Researcher: The target is the small subunit of an archaeal phosphomevalonate dehydratase, and the binder is a 66-residue minibinder.

Target sequence: MKHIQLKGRTISKGQVEGEAIVSHKPISFLGGVNDDGIIIDKENELYGKSIKDKIFVFPTGKGSTVGSYVIYALAKKGILKGIINSQCEVIVATGAILGKIPLVDNIDISKINNGDRVIINGDNGTIKLFKEE

Starting design: DIEEIEFELEIVVEEIPELFKEIKKIEKKKGFDEEDNEEFKELKKEMEILDYIQKKLVSEYRRERQ

Modelled complex:
């Protein structure tokens, strides 16, 4: 098994491991993700898929500041466990900080595929990707 | 102090959905015209203030964590 290390910026500390689920489009948590962690934005390539127990990878957040509360609520339910962004904005940062969700940004997310095993190290701002050879 | 910043950030995040709900209630009323609704204008201004505070608190959080 091959692995790659990426260096980014810590937004929210902590370490977590999981399977990556990747959106190449910005995410609006208000209206785009439901209370159970299902993607309900019909325009998103992940429509109908669950983020539960996954590391959620997307370029950036968008939409209403209510999205910070949605992220916080999902974290409290144990649904959302880790986030990787290209560039994190304040909506997502707030939710991750309050929800104690490890988050690293400034990552080239094109290197992460759906299903990759990923380790977020939010204590030093690194991402470890595991690829099948 | 990190704990104080987190406490204030939680207050802001808990208030946002309540304010959003009030704004949506007004927008859905028959004959709604935002230019003629002083309550709506005040609520939108409060939302802008919360957004500003949220941004400042996140910035402070990041500096304290360095």
């Amino acid at each position: 098994m091959k692995h790659i290390q990426l260096k980014g910026r810590t937004i929210s500390k902590g370490q977590v491991e999981g399977e990556a689920i990747v959106s190449h489009k910005p995410i609006s948590f208000l209206g785009g993700v439901n209370d159970d962690g299902i993607i309900i934005d019909k325009e998103n390539e992940l429509y109908g898929k669950s983020i539960k127990d996954k590391i959620f990878v997307f370029p950036t957040g968008k939409g209403s500041t209510v999205g910070s509360y949605v992220i916080y609520a999902l974290a409290k339910k144990g649904i959302l466990k880790g986030i990787i962004n290209s560039q994190c904005e304040v909506i997502v940062a707030t939710g991750a900080i309050l929800g104690k969700i490890p988050l690293v940004d400034n990552i080239d997310i094109s290197k992460i595929n759906n299903g990759d095993r990923v380790i977020i190290n939010g204590d030093n701002g690194t991402i470890k990707l595991f690829k099948e050879e | 102090d990190i704990e104080e910043i987190e406490f204030e950030l939680e207050i802001v995040v808990e208030e946002i959905p309540e304010l959003f709900k009030e704004i949506k209630k007004i927008e859905k009323k028959k004959g709604f015209d935002e230019e003629d609704n002083e309550e709506f204008k005040e609520l939108k201004k409060e939302m802008e203030i919360l957004d500003y505070i949220q941004k400042k608190l996140v910035s402070e959080y990041r500096r304290e964590r360095q």

How does it sit?

Modeller: All structures and outcomes here are model predictions, unverified by experiment. The binder lays two helices against a largely helical surface. On the first, Glu6 forms a salt bridge with target Lys100, while Leu9, Glu10, Val13, Ile16, Pro17 and Phe20 run along a strip from target Leu98 to Leu30. On the second, Gln54, Lys55, Val58 and Tyr61 cover target Val90, Thr94 and Ile97, and Arg62 and Arg65 lie near target Arg9 and Lys13.

Researcher: Is predicted binding enhanced by the Met47Leu variant?

Modeller: No, diminished. Binder Met47, on the second helix, only brushes target Thr65, and leucine makes no lasting contact. Its shorter reach may matter, though so faint a contact explains little. The starting design remains the parent sequence, on which variants are built.

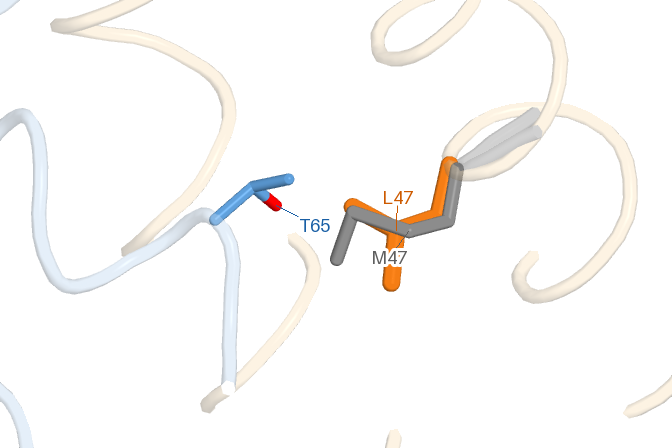
Met47Leu beside target Thr65, with the old side chain gray, the new one orange and target residues blue. These views use one predicted model apiece and draw its polar contacts as dashes; only those that persist from model to model count as bonds in the text.

Researcher: How does Glu6Asn + Gln54Glu alter recognition of the target?

Modeller: Predicted recognition worsens sharply. Neutral Asn6 loses the salt bridge to target Lys100. Glu54 keeps glutamine's hydrogen bonds to target Ser68 and Thr94 but leaves Val90. Binder Glu10 also stops packing on target Tyr72, which gains a hydrogen bond from binder Glu14. Either substitution could be responsible.

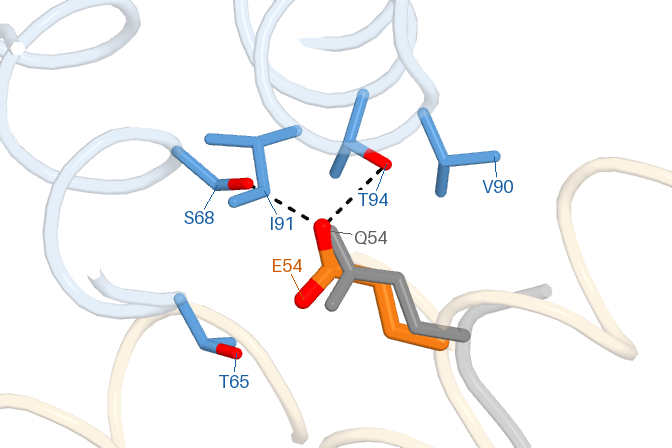
Gln54Glu with target Thr65, Ser68, Val90, Ile91 and Thr94.

Researcher: Is Gln54Leu likely to be harmful to binding?

Modeller: Yes, likely harmful. Leucine cannot form the hydrogen bonds to target Ser68 and Thr94, and it only grazes its surroundings. Binder Glu14 and Asp51 gain hydrogen bonds to target Tyr72 and Thr65, but Glu10 loses its packing on Tyr72. In this setting, the gains apparently fall short of the losses.

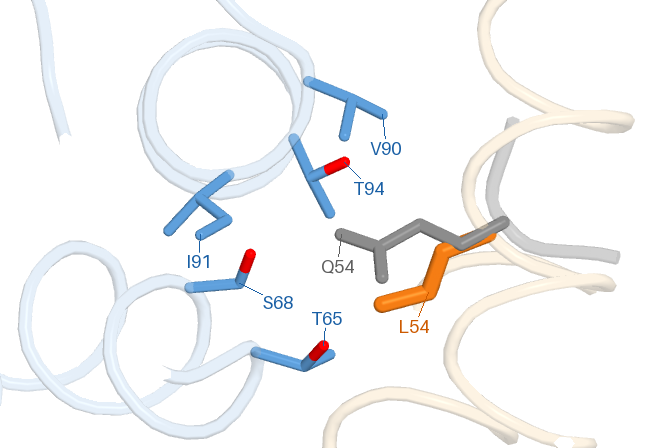
Gln54Leu with target Thr65, Ser68, Val90, Ile91 and Thr94.

Researcher: Is Glu10Val + Lys55Asn bad news for binding?

Modeller: Yes, predicted binding suffers. Binder Glu10 hydrogen-bonds to target Tyr72 and rests against both that ring and Leu98, whereas the shorter valine keeps only Leu98. Asn55 meets target Val90 as lysine did. Losing Tyr72 is the plausible cause, though it is not isolated.

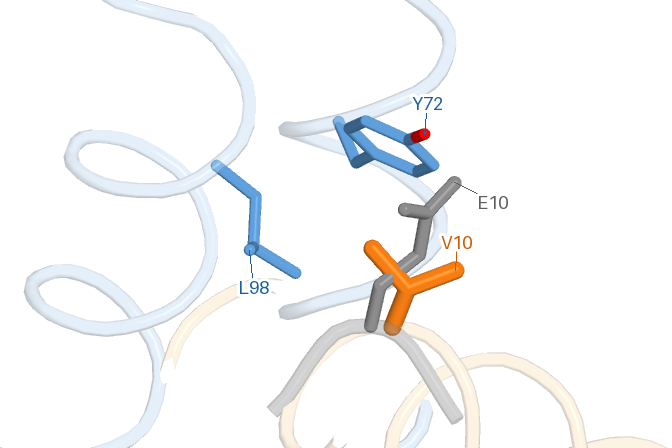
Glu10Val with target Tyr72 and Leu98.

Researcher: After Val13Ile, does the binder attach better than before?

Modeller: No, it is predicted to attach less well. Isoleucine keeps valine's contacts with target Ser68, Tyr69 and Leu98 and adds Tyr72, but binder Glu10 loses both its hydrogen bond and its packing there. The extra methyl group seems to crowd out a neighbour.

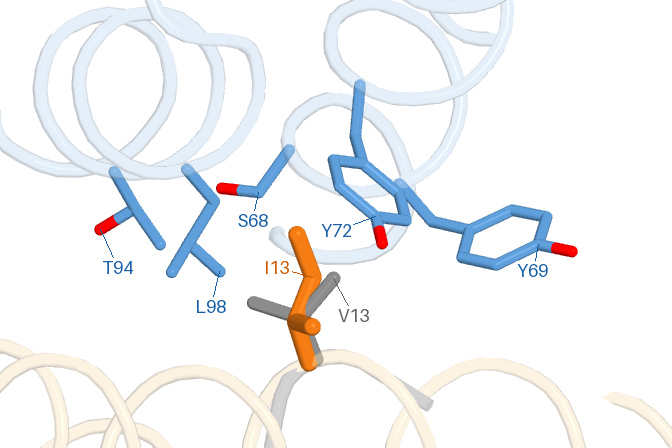
Val13Ile with target Ser68, Tyr69, Tyr72, Thr94 and Leu98.

Researcher: True or false: relative to the parent sequence, Glu10Ser + Tyr61Ala would favor binding.

Modeller: False; it is expected to disfavor binding strongly. Ser10 loses target Tyr72 and hardly reaches Leu98, while Ala61 gives up most of the tyrosine's contact with target Ile97. Shrinking both side chains probably leaves hydrophobic surface uncovered under each helix.

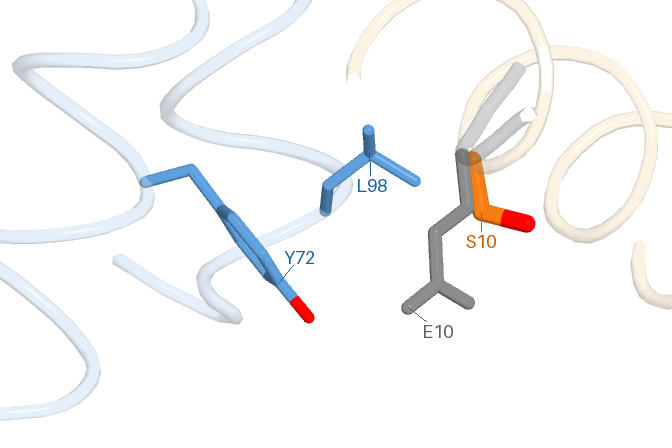
Glu10Ser with target Tyr72 and Leu98.

Researcher: Is predicted binding enhanced by the Glu6Asp + Glu10Asp variant?

Modeller: No, greatly diminished. The model finds no reliable placement for the binder, so the new contacts are unknown. Aspartate keeps the charge but is one carbon shorter, which suggests that reach toward target Lys100, Tyr72 or both matters.

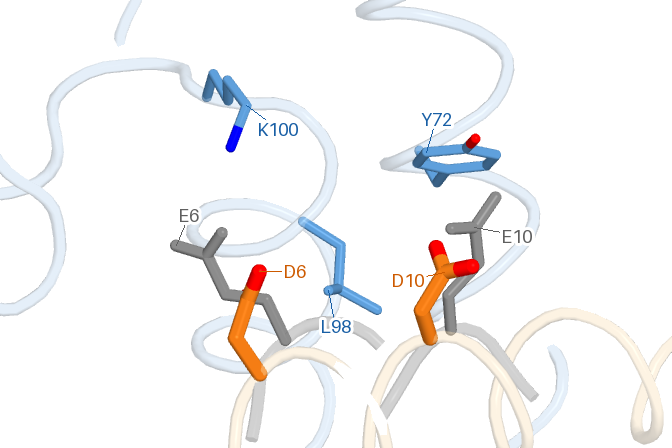
Glu6Asp + Glu10Asp with target Tyr72, Leu98 and Lys100.

Researcher: How does Glu10Leu + Asp51Arg alter recognition?

Modeller: Predicted recognition improves, and this becomes the parent sequence. Leu10 gives up the hydrogen bond but still packs against target Tyr72 and Leu98, a natural setting for a hydrophobic side chain. On the second helix, the long Arg51 rests on target Thr65, which aspartate scarcely reached. Both may contribute.

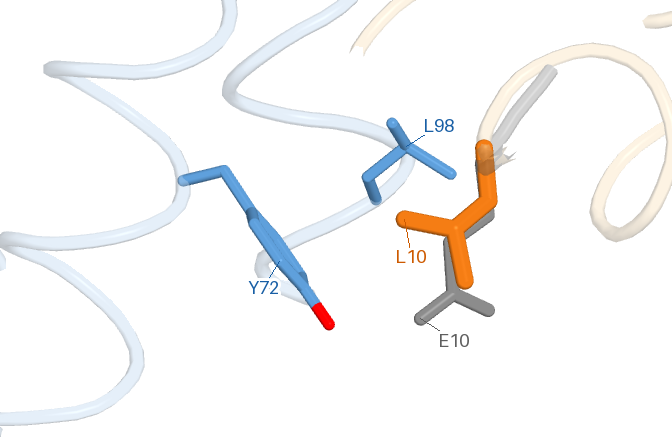
Glu10Leu with target Tyr72 and Leu98.

Researcher: Is Gln54Trp likely to be harmful to binding?

Modeller: Yes, likely very harmful. No trustworthy bound arrangement emerges. Glutamine fits among target Ser68, Val90 and Thr94, and tryptophan's rigid double ring is presumably too bulky for that space.

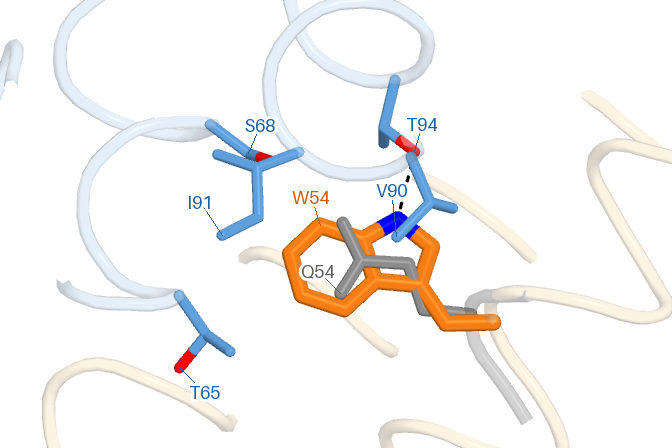
Gln54Trp with target Thr65, Ser68, Val90, Ile91 and Thr94.

Researcher: Is Arg62Gln bad news for binding?

Modeller: No, good news: predicted binding rises, and the substitution joins the parent sequence. Binder Arg62 puts a positive charge beside target Arg9. Glutamine removes that likely repulsion and hydrogen-bonds to the backbone of target Ile11, on a strand. Binder Arg65 also shifts, bonding to the backbone of target Thr10 and moving its charge away from Lys13.

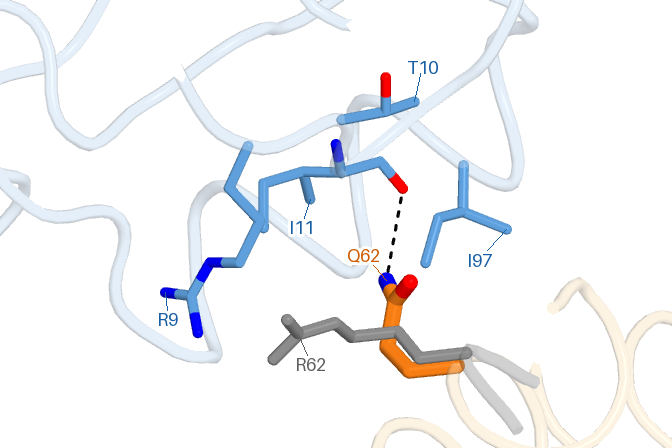
Arg62Gln with target Arg9, Thr10, Ile11 and Ile97.

Researcher: After Glu6Gly + Leu10Gln, does the binder attach better than before?

Modeller: No, it is predicted to attach far less well. Gly6 loses the salt bridge to target Lys100, and glycine tends to loosen helices. Gln10 keeps contact with target Leu98 and hydrogen-bonds to Tyr72, but no longer packs on the ring. That bond apparently cannot offset the combined losses.

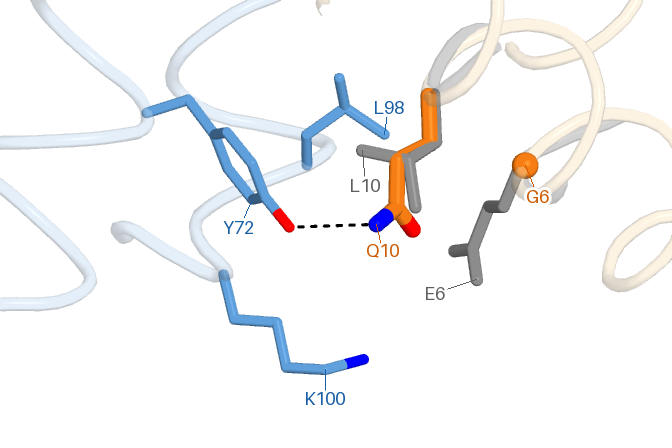
Glu6Gly + Leu10Gln with target Tyr72, Leu98 and Lys100.

Researcher: True or false: relative to the parent sequence, Pro17Gly would favor binding.

Modeller: False; it is expected to disfavor binding. The ring of binder Pro17, in the first helix, lies against target Tyr69, and glycine leaves little of that contact. Lost packing and added flexibility probably outweigh a new hydrogen bond from binder Gln54 to target Thr65.

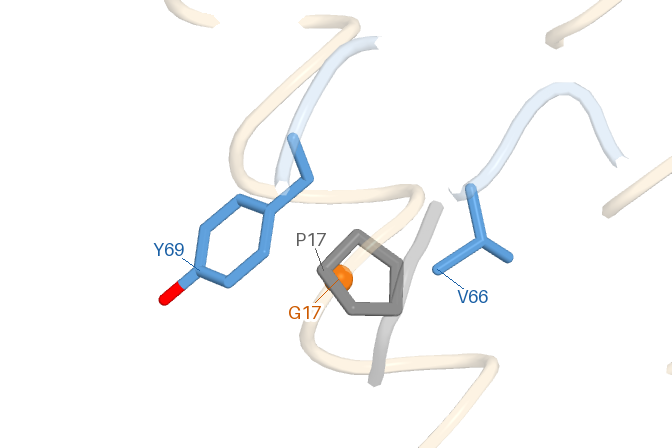
Pro17Gly with target Val66 and Tyr69.

Researcher: Is predicted binding enhanced by the Gln54Leu + Arg65Leu variant?

Modeller: Yes, enhanced, and both substitutions enter the parent sequence. Leu54 loses glutamine's hydrogen bonds but packs on target Thr94. Leu65 gives up target Thr10 and lies against Lys13 without bringing a positive charge. Binder Met47 now meets target Thr65, and Arg51 reaches target Ile91 and hydrogen-bonds to the backbone of Gly63. Binder Leu9 and Leu10 lose contact with target Thr94 and Leu98, respectively.

Gln54Leu alone was unfavorable in the starting design, before Arg51 was present. Leucine may suit the new surroundings, or Arg65Leu may carry the gain.

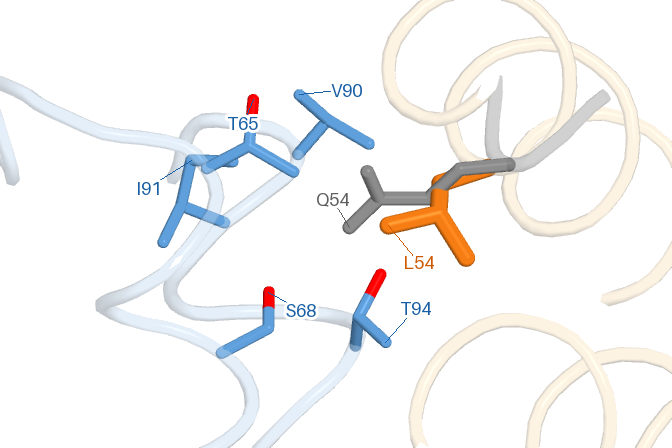
Gln54Leu with target Thr65, Ser68, Val90, Ile91 and Thr94.

Researcher: How does Leu9Ser + Leu65Phe alter recognition?

Modeller: Predicted recognition worsens greatly. Ser9 still touches target Leu98, though with less hydrophobic surface, and Phe65 adds target Thr10 to Lys13. Meanwhile, binder Arg51 loses its bond to target Gly63 and its packing on Thr65. The local contacts explain little, so a shift in how the binder sits may be involved.

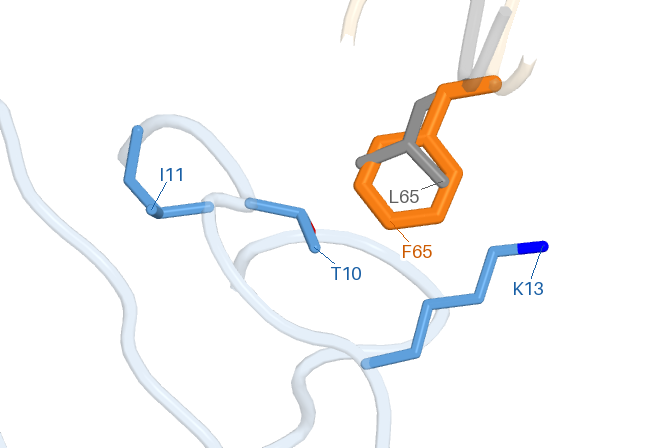
Leu65Phe with target Thr10, Ile11 and Lys13.

Researcher: Is Phe20Tyr likely to be harmful to binding?

Modeller: No, likely neutral. Both rings rest on target Leu30 and Val66, and the added hydroxyl gains no evident partner. The parent sequence keeps phenylalanine.

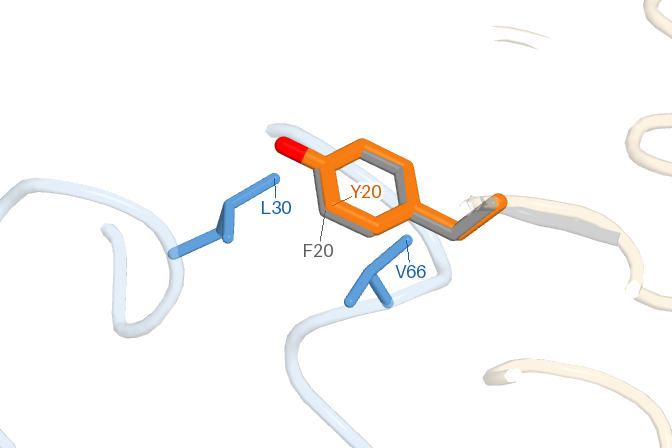
Phe20Tyr with target Leu30 and Val66.

Researcher: Is Lys44Glu bad news for binding?

Modeller: No, the prediction is neutral. Neither side chain at this position on the binder's second helix makes lasting contact with the target, which probably explains why reversing the charge matters so little. Lysine stays.

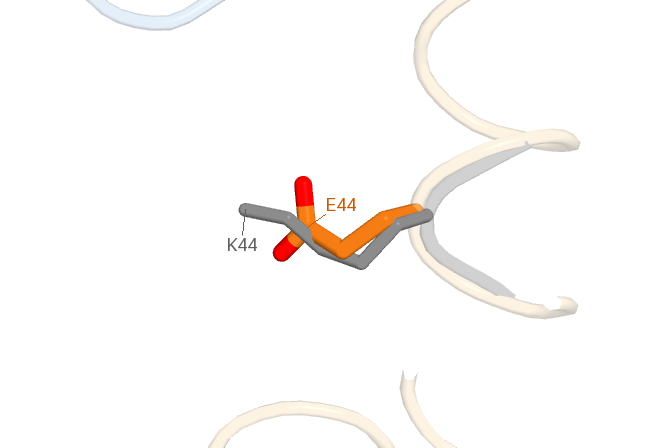
Lys44Glu, with no target residue near enough to be drawn.

Researcher: Which design comes out best?

Modeller: The one carrying Glu10Leu + Asp51Arg + Gln54Leu + Arg62Gln + Arg65Leu. It is predicted to bind far better than the starting design, with a confidently modelled interface.

Final design: DIEEIEFELLIVVEEIPELFKEIKKIEKKKGFDEEDNEEFKELKKEMEILRYILKKLVSEYQRELQ

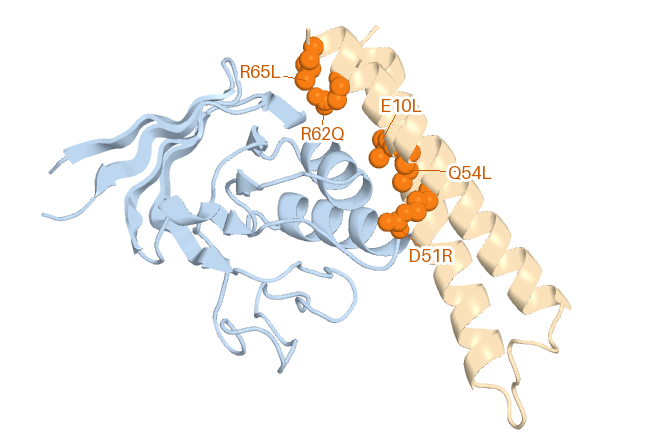
The final complex, with the target pale blue, the binder pale orange and the side chains that differ from the start as orange spheres.

Researcher: What does this target want from a binder?

Modeller: On the binder's first helix, the predictions favor a hydrophobic face: Leu9 on target Leu98, Leu10 on Tyr72, a compact Val13 and Pro17 on Tyr69, and Ile16 and an aromatic residue at position 20 on Val66. Glu6 appears worth keeping for target Lys100, although it is only ever changed alongside another residue.

On the second helix, they favor Met47 and a long Arg51 near target Thr65, with Val58 and Tyr61 covering target Val90 and Ile97. Position 54 takes a medium-sized side chain against target Thr94, glutamine or leucine depending on context. Near target Arg9 and Lys13, uncharged residues fare best, with Gln62 bonding to the strand backbone and Leu65 supplying packing.

The predictions argue against extra bulk at binder positions 13 and 54, glycine at 17, positive charge at 62, and short side chains that give up target Tyr72 or Lys100.